# Nanobody variants against a putative sorbitol PTS EIIA

Target, a putative sorbitol PTS EIIA protein from Staphylococcaceae: MYKTIIKEFGSMASAFKEDNLFVLFGTSAPEELKDISYIHEVQESNTNFNLNKVSKLIVNDKEFEVEKVGSEAHGNLIELGHISVYLNNNDILPGAISIKGSELPDLDKGDILIFE

Starting nanobody: QVQLVESGGGLVQAGGSLRLSCAASGLTSSKNVMAWFRRAPGKEREFVAAITLRDGSTYYADSVKGRFTISRDHAKNTVSLQMNSLRPEDTAVYYCAAYPVEATKYISLPDIYPLWGQGTRVTVSA

The two are predicted to dock like this:
Amino acid sequence: MYKTIIKEFGSMASAFKEDNLFVLFGTSAPEELKDISYIHEVQESNTNFNLNKVSKLIVNDKEFEVEKVGSEAHGNLIELGHISVYLNNNDILPGAISIKGSELPDLDKGDILIFE
Amino acid sequence: QVQLVESGGGLVQAGGSLRLSCAASGLTSSKNVMAWFRRAPGKEREFVAAITLRDGSTYYADSVKGRFTISRDHAKNTVSLQMNSLRPEDTAVYYCAAYPVEATKYISLPDIYPLWGQGTRVTVSA
């Protein structure tokens, strides 16, 4: 289980919802990349957390099935807090995951995301 | 909405040249990075080259330095990749990618690019 909270986000972060994508980045993100990202801070993470074994992403009270995890996604999430989240996409980047659903959630400051 | 459309791919013999182009529409940011990535069969996308809008700074993967040149035409909002001295290992689908800010720290990491074209196929025969 990996639990994190949205702290801030750039003016362009929500624009990629039209492309079925949102981007998370840790608080260490370069200032320029914050403009396109939702910045989050980890609240809790199990010592044995492995993104490759995650089956769902929970955003506040909504659950999404994680259907694909990119080969670099776990490492990027742990080291940088970076992960790209695609909706219904079977050809994702190495640092990304794909979730199943009808639409991506809207994200705002204070929202809780849980990978489990 | 930003759209990136690649062109110029095809079949070429080793030692030959090709010029790829990427037309960007809707990319109106005064700061952006445009890049080329490629994906060989069975492999992940790898960085080829990038160029920044404001100062035209260029960045190249070691495997293509001296052979490939990235350039941009501000008037036509296009980015080109001149590929010379092509080798069979350059065979791949080439993708144009962009992000609407100028950050260079992770410029070679495909995962930070939210905007992608559909790709153009380049085949280099022995």

The nanobody's CDR3 covers helical target residues M12, F16, E32, L33 and I36, and reaches F25 on a strand and P30 and G95 in loops. Framework residues R45 and W116 rest against target L93. Numbering is sequential along each chain, with no antibody scheme.

All structures and binding outcomes here are computed; none is measured. Each round alters the incumbent, the best design so far.

## Round 1: Y106→N/I112→V

The Y106→N/I112→V change seems to hurt predicted binding. In the incumbent, Y106 lies against target F25 and P30, and I112 against target L33. The variant has no reliable pose. Both swaps remove nonpolar surface, a plausible cost that cannot be assigned to either alone.

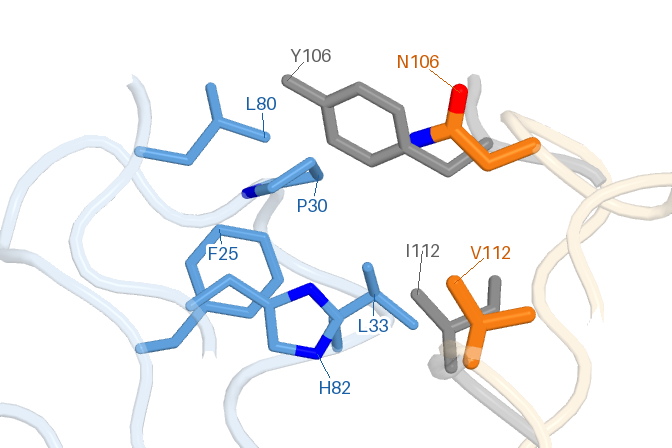
Y106→N/I112→V near target F25, P30 and L33, with old side chains gray, new ones orange and target residues blue. The close-ups each come from a single predicted structure, whose polar contacts are dashed; a bond that most other predictions lack is treated as absent in the text.

## Round 2: I112→A

Predicted binding after I112→A is reduced. Alanine removes most of the side chain that meets target L33, and the variant cannot be placed with confidence. The position likely needs hydrophobic bulk.

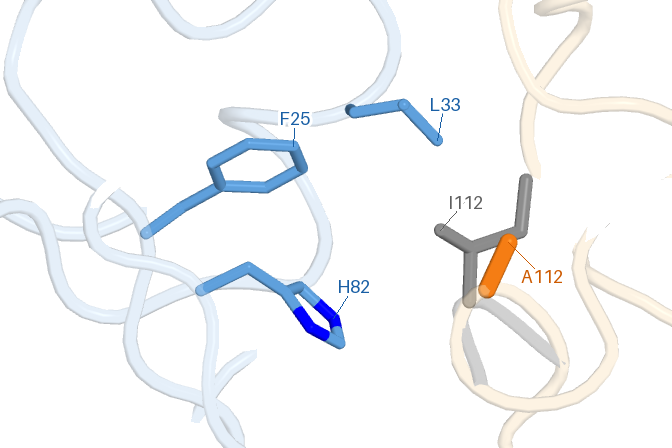
I112→A laid onto the incumbent's pose, with target F25, L33 and H82.

## Round 3: K105→D/D111→Y

With K105→D/D111→Y, affinity is expected to decrease. Binder K105 touches target P30, while binder D111 hydrogen-bonds to the backbone of target G95. No dependable pose emerges. Tyrosine may crowd the G95 loop, but this pair does not separate the swaps.

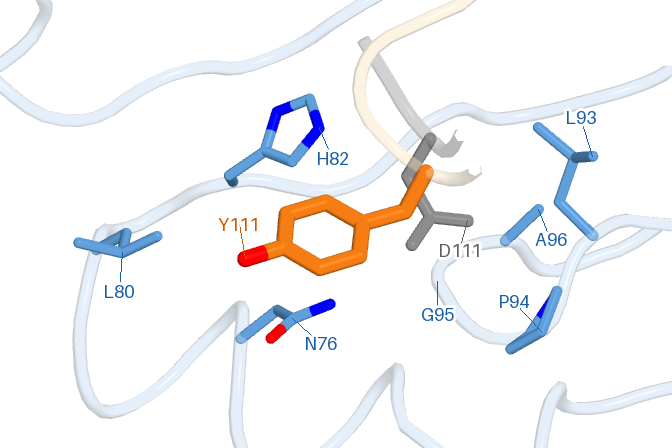
D111→Y beside target H82, L93, P94 and G95.

## Round 4: V33→A

The V33→A swap appears to weaken modelled binding. Binder V33, in CDR1, has no steady target contact, and the variant's placement is uncertain, so contacts do not explain the loss.

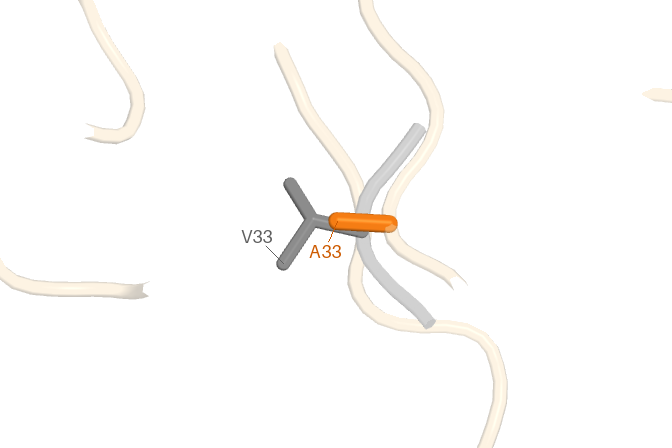
V33→A, with no target residue close enough to draw.

## Round 5: I112→V

Computed binding after I112→V alone is lower, and the pose is unresolved. Valine keeps isoleucine's branching but is a carbon shorter. Together with round 2, this suggests that the contact with target L33 needs isoleucine's reach.

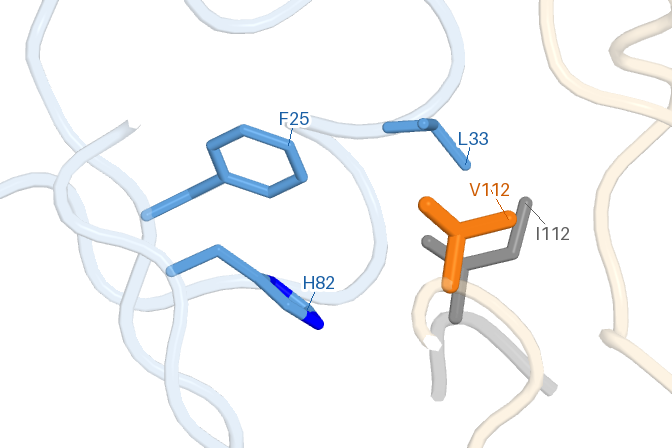
I112→V with target F25, L33 and H82.

## Round 6: A103→S/P114→L

Given A103→S/P114→L, predicted affinity falls. Binder A103 sits against target E32 and L33, and binder P114 against target F16 and I36; the variant has no trustworthy pose. Added polarity at 103 or lost proline rigidity at 114 could be responsible. The starting design remains the incumbent.

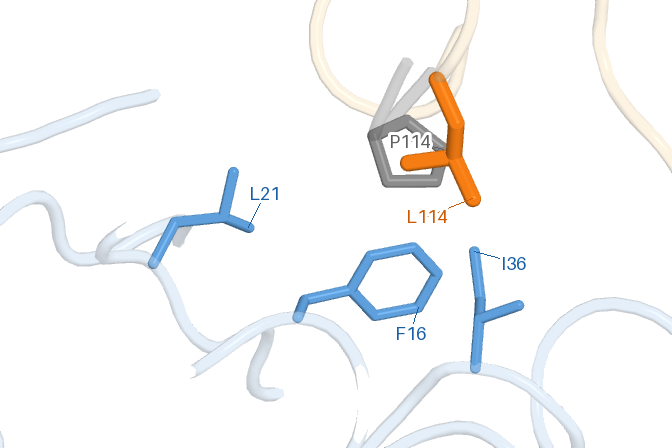
P114→L near target F16, L21 and I36.

## Round 7: V101→L/K105→D

The V101→L/K105→D change seems to help predicted binding, and both swaps carry forward. Position 101 trades target E32 for M12 and D35. Binder D105 keeps the contact with target P30 and adds a backbone hydrogen bond to E32, despite their like charges.

Nearby, binder Y99 and T104 gain hydrogen bonds to target E32, Y99 reaches target I36, and binder A103 leaves target L33. The loop appears to resettle, with neither swap isolated as the cause.

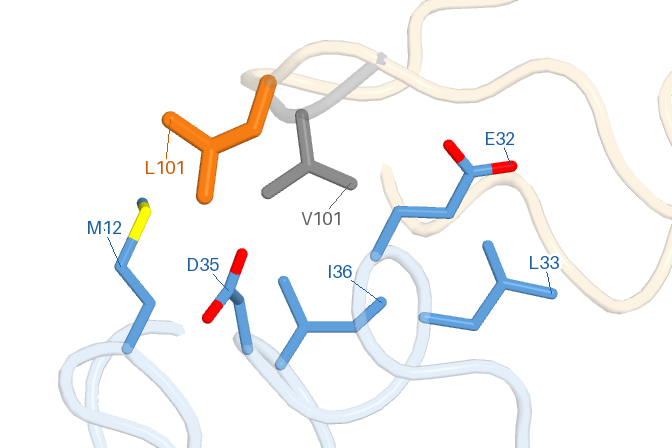
V101→L among target M12, E32, D35 and I36.

## Round 8: D105→K

Predicted binding after D105→K is sharply reduced. Restoring lysine leaves no credible pose in place of aspartate's contacts with target P30 and E32. This single swap shows that D105 matters in this background. Simple charge pairing would favor lysine beside E32, so side-chain size or loop shape may count for more.

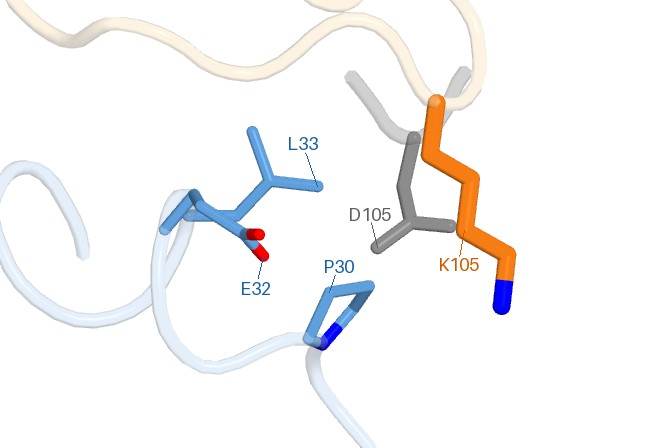
D105→K beside target P30, E32 and L33.

## Round 9: D105→E/D111→S

With D105→E/D111→S, affinity is expected to drop. Binder E105 still touches target P30 but lacks the backbone bond to E32. Binder S111 gives up the bond to target G95 and forms others to H82 and S84. Binder L101 and A103 gain contacts, while Y99 loses its hold on target E32, L33 and I36. The new interactions apparently do not repay the lost ones.

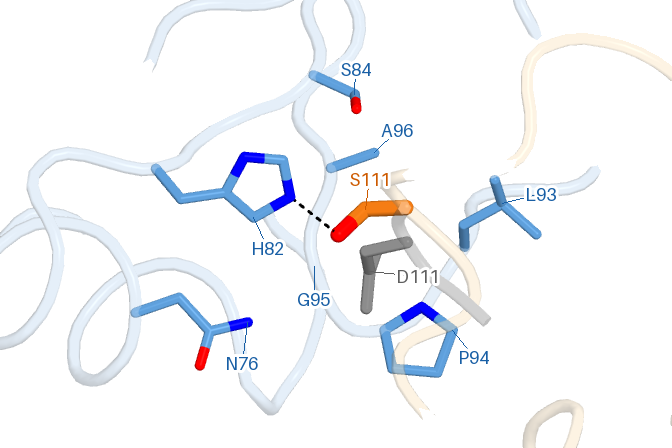
D111→S with target H82, S84, P94 and G95.

## Round 10: Y99→L/L101→V

The Y99→L/L101→V change seems to help modelled binding greatly. Binder L99 keeps tyrosine's contact with target L33 but drops I36 and the bond to the E32 backbone. Position 101 returns to valine and to target E32, and binder A103 regains target L33.

Binder T104 and D105 also lose their bonds to target E32, so nonpolar fit around L33 may outweigh hydrogen bonding here. Neither swap is tested alone. The new incumbent is the start plus Y99→L/K105→D.

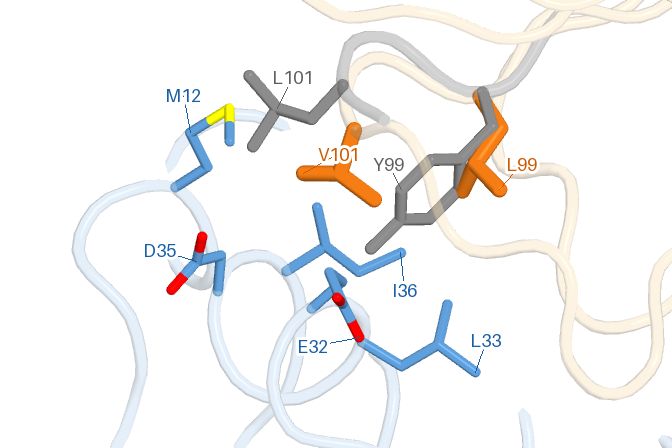
Y99→L/L101→V near target M12, E32, L33 and I36.

## Round 11: D105→L/I107→P

Computed binding after D105→L/I107→P is much weaker. Leucine still meets target P30, and position 107 has no steady contact either way, but binder Y106 loses target L80. Proline may distort the loop, or aspartate may be missed. Removing the like charge near target E32 does not rescue the pair.

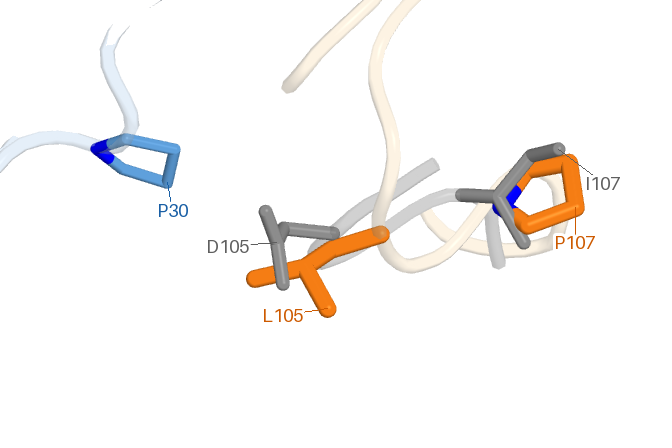
D105→L/I107→P with target P30.

## Round 12: Y106→L/Y113→F

Given Y106→L/Y113→F, predicted affinity decreases. Binder Y106 nestles against target F25, P30 and L80, whereas leucine only grazes F25, L33 and L80. Position 113 brushes target L93 with either ring, and binder R45 loses a salt bridge to target D91. Losing the broad aromatic face at 106 is a plausible cause, though not an isolated one.

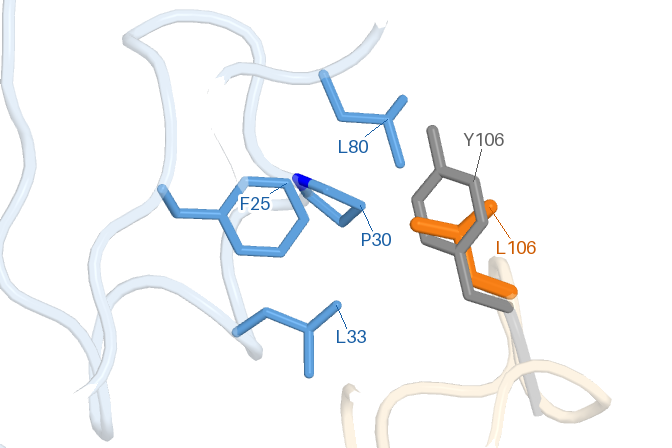
Y106→L among target F25, P30, L33 and L80.

## Round 13: P110→V/Y113→I

The P110→V/Y113→I change appears to hurt predicted binding badly. Binder P110 only skims target L93 and P94, and binder Y113 only L93, yet the variant has no reliable pose. Such light contacts hardly explain the loss; one or both residues may support the shape of CDR3.

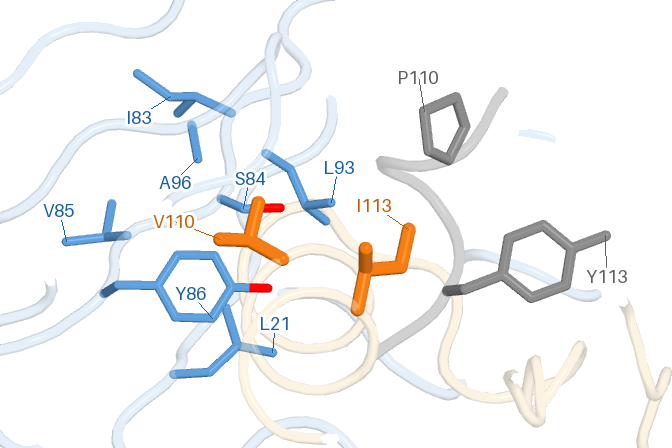
P110→V/Y113→I laid onto the incumbent's pose, with target L21, S84, Y86 and L93.

## Round 14: K31→R/V33→T

Modelled binding after K31→R/V33→T is reduced. Neither CDR1 position holds a steady target contact before or after, so the interface offers no direct explanation.

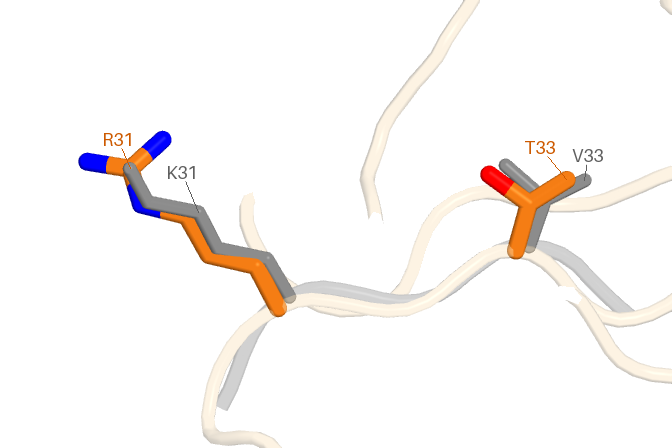
K31→R/V33→T, with no target residue near enough to show.

## Round 15: A103→Y/I112→M

With A103→Y/I112→M, affinity is expected to decline. Tyrosine spreads from target L33 onto P30 and E32, methionine keeps L33, and backbone bonds to target E18, D19 and Y86 appear elsewhere. However, binder L99, D105 and E44 lose target L33, P30 and P94, respectively. The larger ring may displace its neighbors, or flexible methionine may fit less snugly than isoleucine.

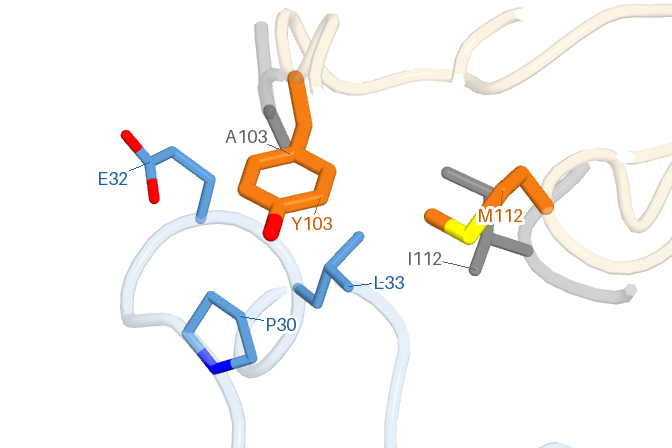
A103→Y/I112→M beside target P30, E32 and L33.

## Round 16: V33→T/Y106→F

The V33→T/Y106→F change seems to weaken computed binding. Phenylalanine retains target F25, P30 and L80, and binder position 33 still makes no steady contact. The missing hydroxyl could matter, but every variant replacing V33 loses ground, hinting that this valine supports the nanobody's own structure.

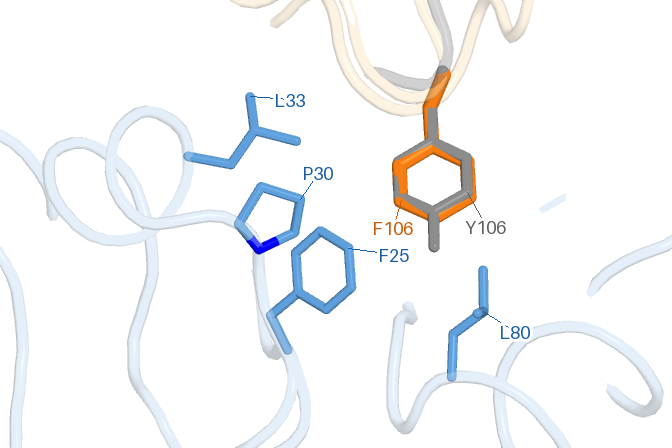
Y106→F with target F25, P30, L33 and L80.

## Round 17: L109→M

Predicted binding after L109→M is improved, and the swap is kept. Leucine makes no steady contact, whereas methionine reaches target L80 and H82. Binder P110 also settles onto target P94, and binder D111 onto target L93. The longer, unbranched side chain probably covers surface that leucine cannot reach.

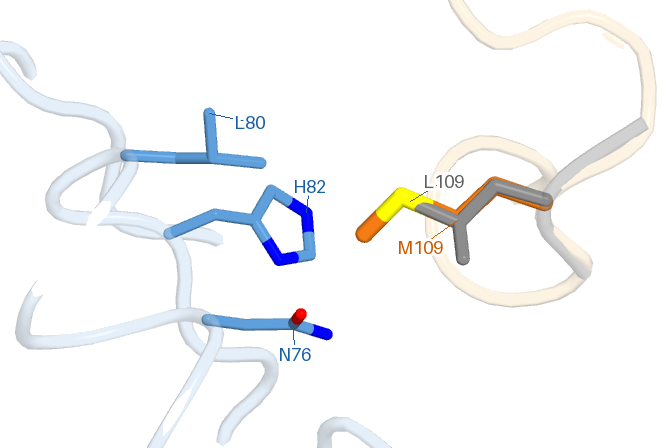
L109→M near target N76, L80 and H82.

## The resulting design

The overall best carries Y99→L/K105→D/L109→M and ranks far above the start in predicted binding, with a confidently modelled interface.

Final nanobody: QVQLVESGGGLVQAGGSLRLSCAASGLTSSKNVMAWFRRAPGKEREFVAAITLRDGSTYYADSVKGRFTISRDHAKNTVSLQMNSLRPEDTAVYYCAALPVEATDYISMPDIYPLWGQGTRVTVSA

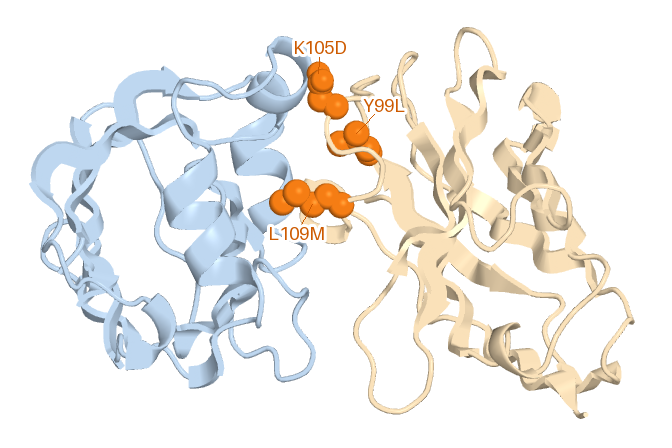
The whole final complex, with the target pale blue, the binder pale orange and side chains that differ from the start as orange spheres.

## What this target wants

The predictions favor a largely nonpolar CDR3 surface. Binder L99, a small A103 and a full-length I112 gather around target L33, with binder V101 against neighboring E32. Binder P100, P114 and L115 cover target F16. Tyrosine at 106 spans target F25, P30 and L80, and methionine at 109 extends the coverage to H82.

Among polar residues, they favor aspartate at 105, despite nearby target E32, and aspartate at 111, bonded to the backbone of target G95. In the framework, R39 and R45 form salt bridges with target D91, while W116 rests on target L93.

They disfavor lysine at 105, shorter side chains at 112 and replacing binder V33. Paired swaps also caution, less specifically, against tyrosine at 103 or 111, proline at 107, and replacing binder Y106, P110, Y113 or P114. Extra hydrogen bonds do not reliably improve predicted binding when existing packing is lost.